Client: The target is a HigA family addiction module antidote protein from Undibacterium: MKNKPIERDPNRKPTHPGEILKENVLPELRISQAALAKKLNVSRYTISKILQAKASLNAEISVALEAHVGSTAEQWMRMQIAHDLWVARRSAKLY
The starting design is a 68-residue minibinder: MAARRSSSRRDVPRVIGYLTPSGWEVVIIRARPGEPAKVVIRDPSGKVYGEMRLPLEEAEELVRELLR

Predicted structure:
Amino acid sequence: MKNKPIERDPNRKPTHPGEILKENVLPELRISQAALAKKLNVSRYTISKILQAKASLNAEISVALEAHVGSTAEQWMRMQIAHDLWVARRSAKLY
Amino acid sequence: MAARRSSSRRDVPRVIGYLTPSGWEVVIIRARPGEPAKVVIRDPSGKVYGEMRLPLEEAEELVRELLR
């Protein structure tokens, strides 16, 4: 950990938090998307869209993640914001 | 312990996800109490920097170092 030479790559899209849930969290916890939807009190369709990175977390879902999955709502939102800002900057043709 | 409030339950899985200001992405998943947590770290360039299992306390300390 004493070497931190890696700089942000502006061409690398920050990982959408839904992808982290789908690829790392659900498999390790061995729970289904349907079970996650029940835990979060959202429709299975909504959770499926989030896990495919086709919908964003909002504050309410982020609080539910904190309560039922872990981490903090702030960290979930920070990941989502980083992803969304990157996308928005690309739409503005930033190089 | 499951019958009350939505309290912190030491016997349930713990999932901790972090995005640092520098762009590191870390997830820590402890599926069962008493077992090492799985830690997946992606560096700011998007590559998997490391995947390891650590006691939860060590994994949390690693994240604190990255968050600084």
Where do they meet?

Consultant: The binder's strands lie against the target's helices and loops. They face a hydrophobic patch around Ile20, Val25, Leu29 and Val69, the stretch from Ser71 to Met79, and an N-terminal loop carrying Ile6, Arg8 and Arg12. Every structure and binding effect here is computed rather than measured, and may be mistaken.

Client: Take this binder as the reference. Its Arg42 forms a salt bridge with target Glu23, and its Leu62 has no lasting contact. Which way would Arg42→Ala with Leu62→Gln move binding?

Consultant: Neither way, by prediction, so the reference stands. Ala42 only grazes target Arg12, and Gln62 makes no contact. The bridge seems dispensable.

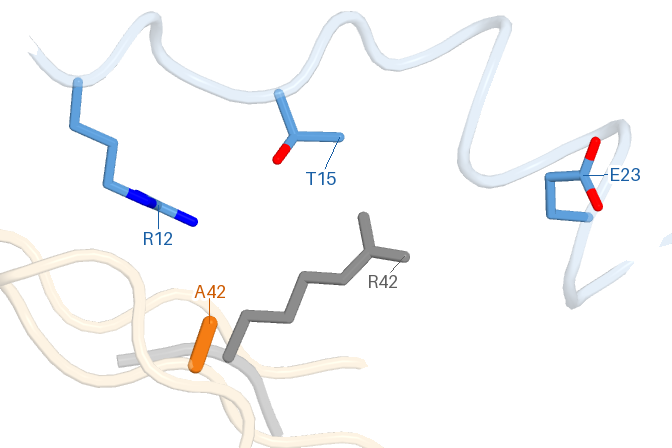
Arg42→Ala near target Arg12, Thr15 and Glu23, with the old side chain gray, the new one orange and target residues blue. These views use one predicted model apiece and draw its polar contacts as dashes; the description keeps to bonds found in a majority of the models.

Client: Binder Ser22 grazes target Arg8, while Glu25 bridges to target Arg12 and hydrogen-bonds to Thr15. What is the expected outcome of Ser22→Trp with Glu25→Asp?

Consultant: Likely impaired, with no reliable binding arrangement. Aspartate keeps the charge but may be too short to reach both partners, though the tryptophan could also contribute.

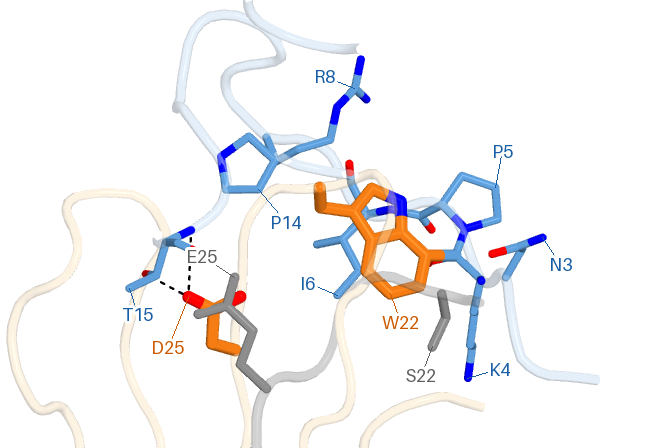
Glu25→Asp and Ser22→Trp near target Ile6, Arg8, Pro14 and Thr15.

Client: At those same positions, tell me what Ser22→Ala with Glu25→Arg does to affinity.

Consultant: It lowers predicted affinity and leaves the placement uncertain. Arg25 would put a positive charge beside target Arg12, a plausible cause, but the swaps aren't separated.

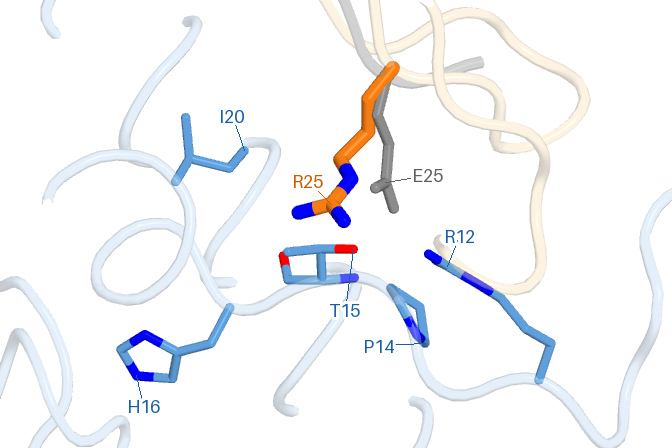
Glu25→Arg, laid onto the earlier design's pose, near target Arg12, Thr15 and Ile20.

Client: Tyr18, in the binder's first strand, rests against target Gln75. Where would Tyr18→Arg send binding?

Consultant: Downward in the prediction, with no dependable fit. Losing the flat ring may cost packing, and target Arg78 could repel the new charge.

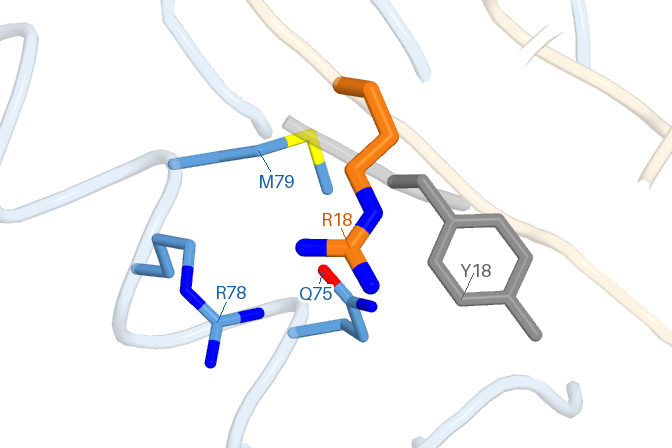
Tyr18→Arg near target Gln75, Arg78 and Met79.

Client: Binder Leu19 packs against target Arg78 and Met79, and its backbone bonds to Gln75. How should Leu19→Gln compare with the reference?

Consultant: Likely comparable. Gln19 only brushes target Pro14, Thr15, Met79 and Ala82, so leucine's close packing appears optional.

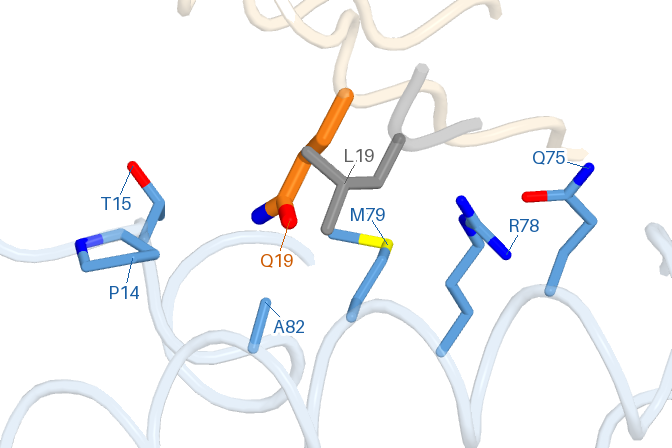
Leu19→Gln near target Thr15, Gln75, Arg78 and Met79.

Client: Binder Asp43 lies against target Ile6, and Glu25 holds target Arg12 and Thr15. What does Glu25→Gln with Asp43→Ser do to affinity?

Consultant: It is expected to lower it, and no convincing complex emerges. Glutamine has glutamate's length but cannot form the salt bridge. That may matter, as may the smaller residue at 43.

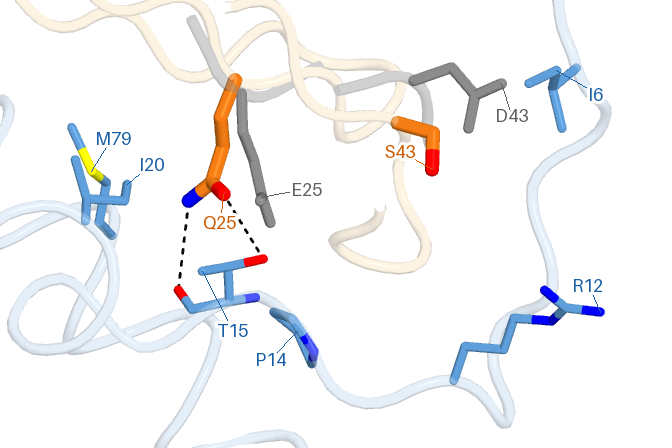
Glu25→Gln and Asp43→Ser near target Ile6, Arg12 and Thr15.

Client: Binder Pro44, in a loop, also touches target Ile6. In what direction, if any, would Pro44→Asp move binding?

Consultant: Predicted binding falls, and the placement becomes unreliable. Proline probably stiffens the turn and gives isoleucine a nonpolar partner, which aspartate cannot do.

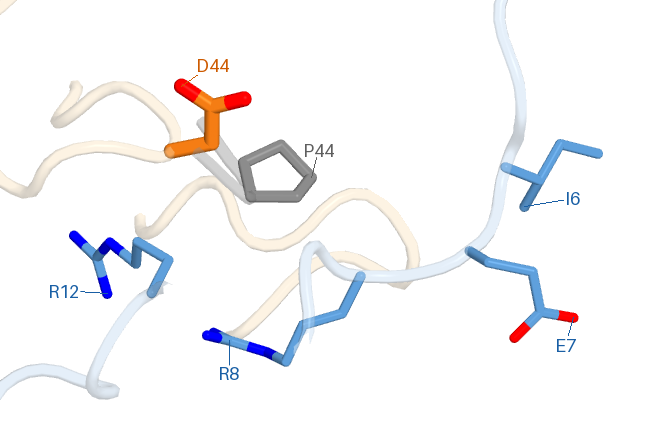
Pro44→Asp near target Ile6, Glu7, Arg8 and Arg12.

Client: Back to binder Ser22, just within reach of target Arg8. Give me the expected outcome of Ser22→Asp alone.

Consultant: Probably level with the reference. Asp22 still only grazes the arginine, so the opposite charges seem to gain little.

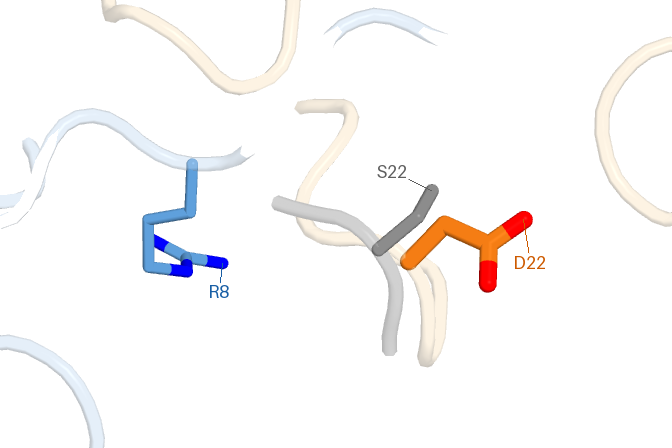
Ser22→Asp near target Arg8.

Client: Binder Val15 nestles against target Val25, Leu29 and Val69, with backbone bonds to Val69 and Ser71. Leu19 lies on target Arg78 and Met79. Tell me what Val15→Ser with Leu19→Met does.

Consultant: It reduces predicted affinity, with no settled arrangement. Since position 19 tolerates glutamine, I suspect the small, polar serine in that hydrophobic patch, though it isn't tested alone.

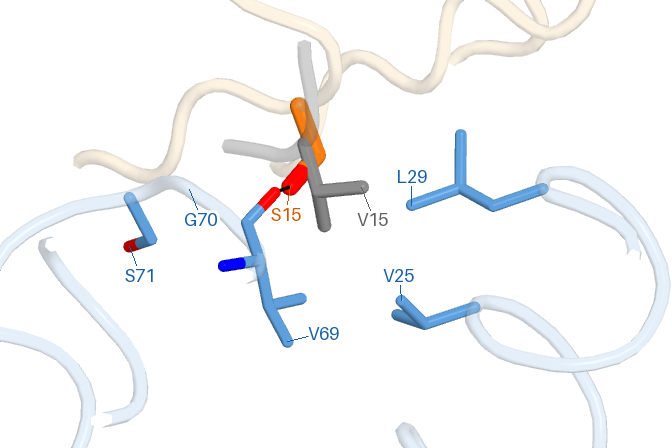
Val15→Ser near target Val25, Leu29, Val69 and Ser71.

Client: Would Ser22→Glu, a longer side chain where serine skims target Arg8, shift binding?

Consultant: It stays put in the prediction. Even with the added reach, Glu22 forms no salt bridge to Arg8.

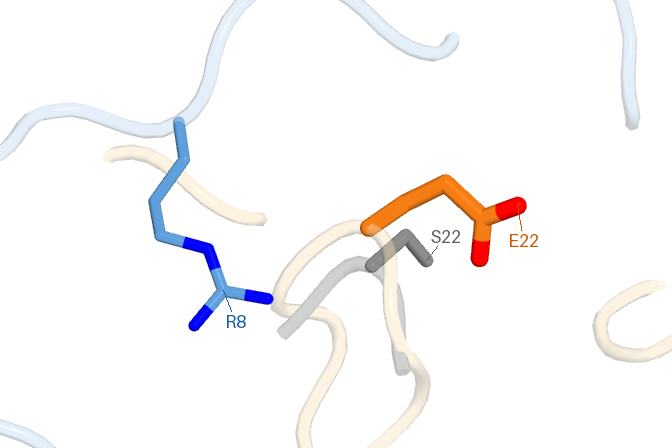
Ser22→Glu near target Arg8.

Client: Glu51, in the binder's fourth strand, has no lasting target contact. How is Glu51→His expected to compare?

Consultant: Likely improved, and it becomes the reference. His51 makes no contact either. Binder Pro44 gains a backbone bond to target Asp9, while binder Pro21 loses one to target Arg8. Any benefit seems indirect, and the contacts don't explain it.

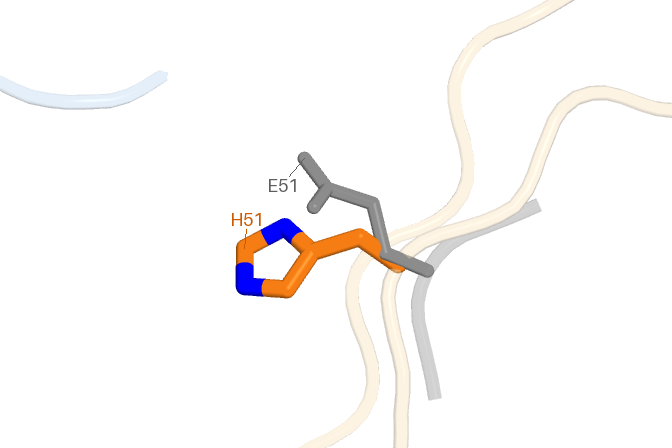
Glu51→His, with no target residue close enough to be drawn.

Client: Binder Gly17 offers only a backbone bond to target Ser71. What does Gly17→Leu do to affinity?

Consultant: It raises predicted affinity and is carried forward. Leu17 packs against target Trp76 and Met79, and its backbone bonds to Gln75. It probably covers nonpolar surface that glycine leaves bare, and may steady the strand.

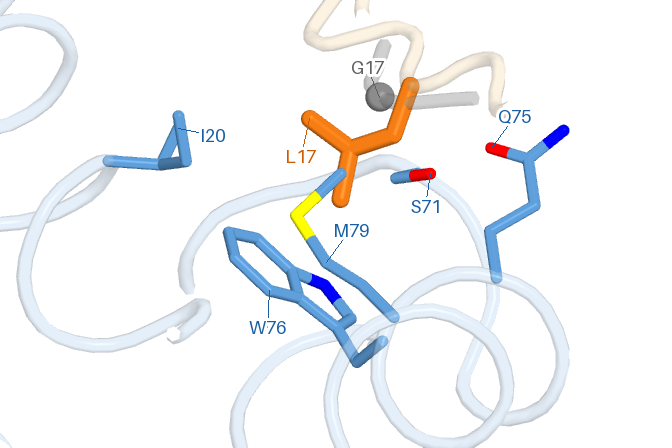
Gly17→Leu near target Ser71, Gln75, Trp76 and Met79.

Client: Binder Pro13 starts out on target Leu29 but has no steady contact in this reference. Which way would Pro13→Gln move binding?

Consultant: Upward, as modelled, giving a new reference. Gln13 lies against target Leu29 and hydrogen-bonds to the backbone of His68 and Val69. Its amide can donate bonds that proline cannot, which may outweigh binder Pro44 losing its contacts with target Arg8 and Asp9.

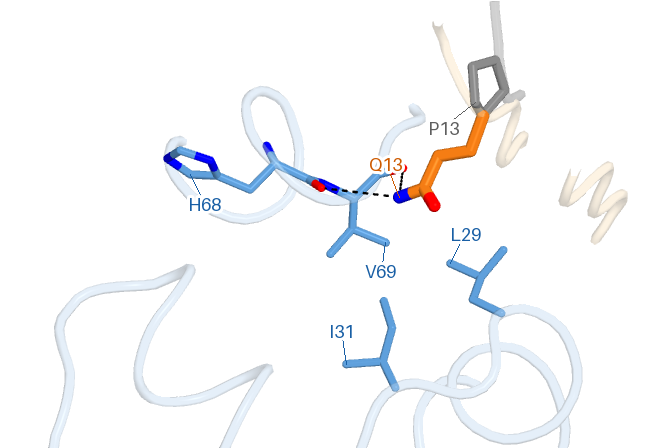
Pro13→Gln near target Leu29, His68 and Val69.

Client: Binder Ser22 and Gly23 both brush target Arg8, and Ser22 also skims Ile6. What is the forecast for Ser22→Trp with Gly23→Glu?

Consultant: Likely comparable, so neither is kept. Trp22 finds no steady partner, and Glu23 bridges to target Arg8 without a net gain. Tryptophan being tolerated here points toward Asp25 as the earlier problem.

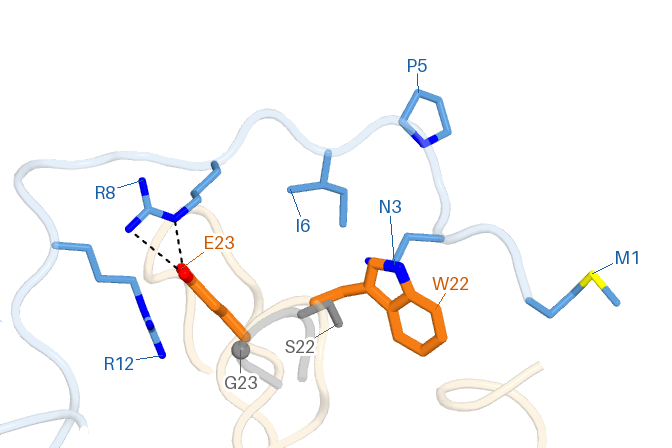
Gly23→Glu and Ser22→Trp near target Ile6, Arg8 and Arg12.

Client: Binder Leu17 now bonds to target Ser71 and packs against Trp76 and Met79, while Pro36 has no contact. Tell me the effect of Leu17→Ala with Pro36→Leu.

Consultant: Predicted affinity rises, and both swaps join the reference. Ala17 keeps those contacts, and Leu36 stays off the target. A methyl group seems sufficient at 17, but neither swap can take the credit alone.

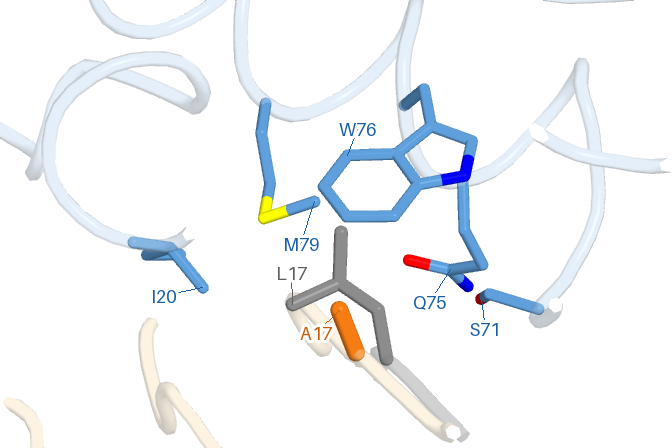
Leu17→Ala near target Ser71, Trp76 and Met79.

Client: Binder Gln13 touches target Leu29 and bonds to the His68 and Val69 backbone. Where would Gln13→Asp take binding?

Consultant: Downward, by prediction. Asp13 still touches Leu29, but the hydrogen bonds disappear. The likely reason is that a short carboxylate cannot donate to backbone carbonyls.

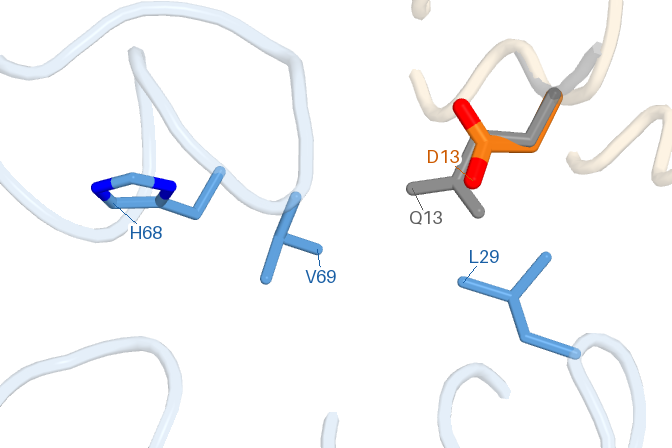
Gln13→Asp near target Leu29, His68 and Val69.

Client: Binder Glu25 still engages target Arg12 and Thr15, and Gly46 now just brushes Arg12. What do you expect from Glu25→Leu with Gly46→Ala?

Consultant: Likely impaired. Leu25 packs against target Thr15, Ile20 and Met79 but gives up the salt bridge and hydrogen bonds, while Ala46 still only brushes Arg12. Packing seems a poor substitute, although the alanine may share the blame.

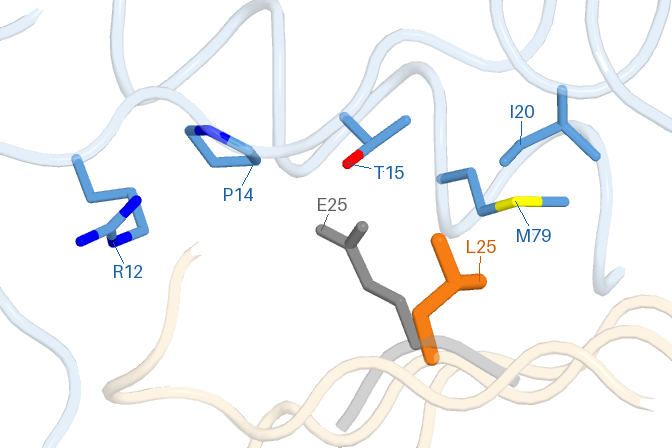
Glu25→Leu near target Arg12, Thr15, Ile20 and Met79.

Client: Binder Ala31 lightly touches target Glu28 and Leu29, and Ser22 skims target Arg8. What does Ser22→Glu with Ala31→Arg do to affinity?

Consultant: It raises it in the prediction, and both are kept. Arg31 packs against target Leu29 and Arg30 despite the like charge, while Glu22 still only grazes Arg8. Glu22 alone changes little on an earlier reference, so the long arginine's packing is the likelier cause.

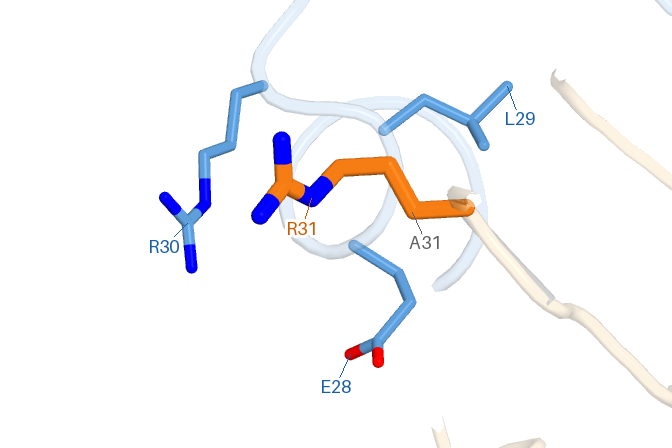
Ala31→Arg near target Glu28, Leu29 and Arg30.

Client: Which design comes out best overall?

Consultant: That one, predicted to bind far better than the start, with a confidently modelled interface. It carries Pro13→Gln, Gly17→Ala, Ser22→Glu, Ala31→Arg, Pro36→Leu and Glu51→His.
Its sequence is: MAARRSSSRRDVQRVIAYLTPEGWEVVIIRRRPGELAKVVIRDPSGKVYGHMRLPLEEAEELVRELLR

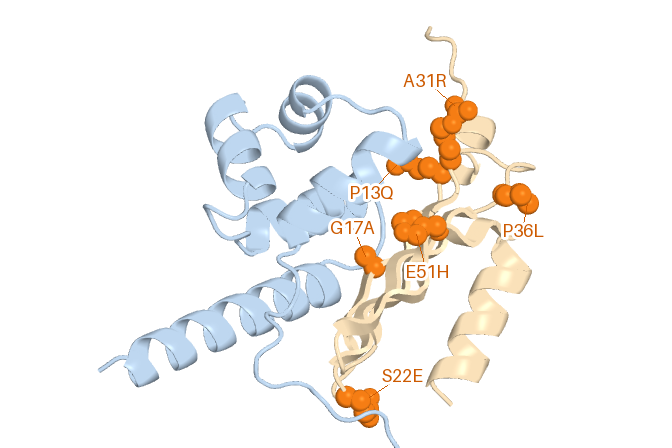
The final complex, with the target pale blue, the binder pale orange and side chains that differ from the start as orange spheres.

Client: So what does this target want from a binder?

Consultant: The predictions favor a first strand that bonds through its backbone to target Ser71 and Gln75. Along that stretch of binder, they favor a hydrogen-bond donor such as glutamine at 13, valine at 15 for the hydrophobic patch, a nonpolar side chain at 17 against target Trp76, and tyrosine at 18.

Elsewhere, they favor Glu25 for target Arg12 and Thr15, Pro44 against target Ile6, and probably a long side chain at 31. Binder Val27 and Ile29 also cover the hydrophobic patch, but are never varied. Positions 19, 22 and 42 look tolerant, and salt bridges at the rim seem to add little.

They argue against aspartate at 13 or 44, arginine at 18, and probably serine at 15. Every design that replaces Glu25 also fares worse, though always alongside a second swap, so they favor leaving that glutamate in place.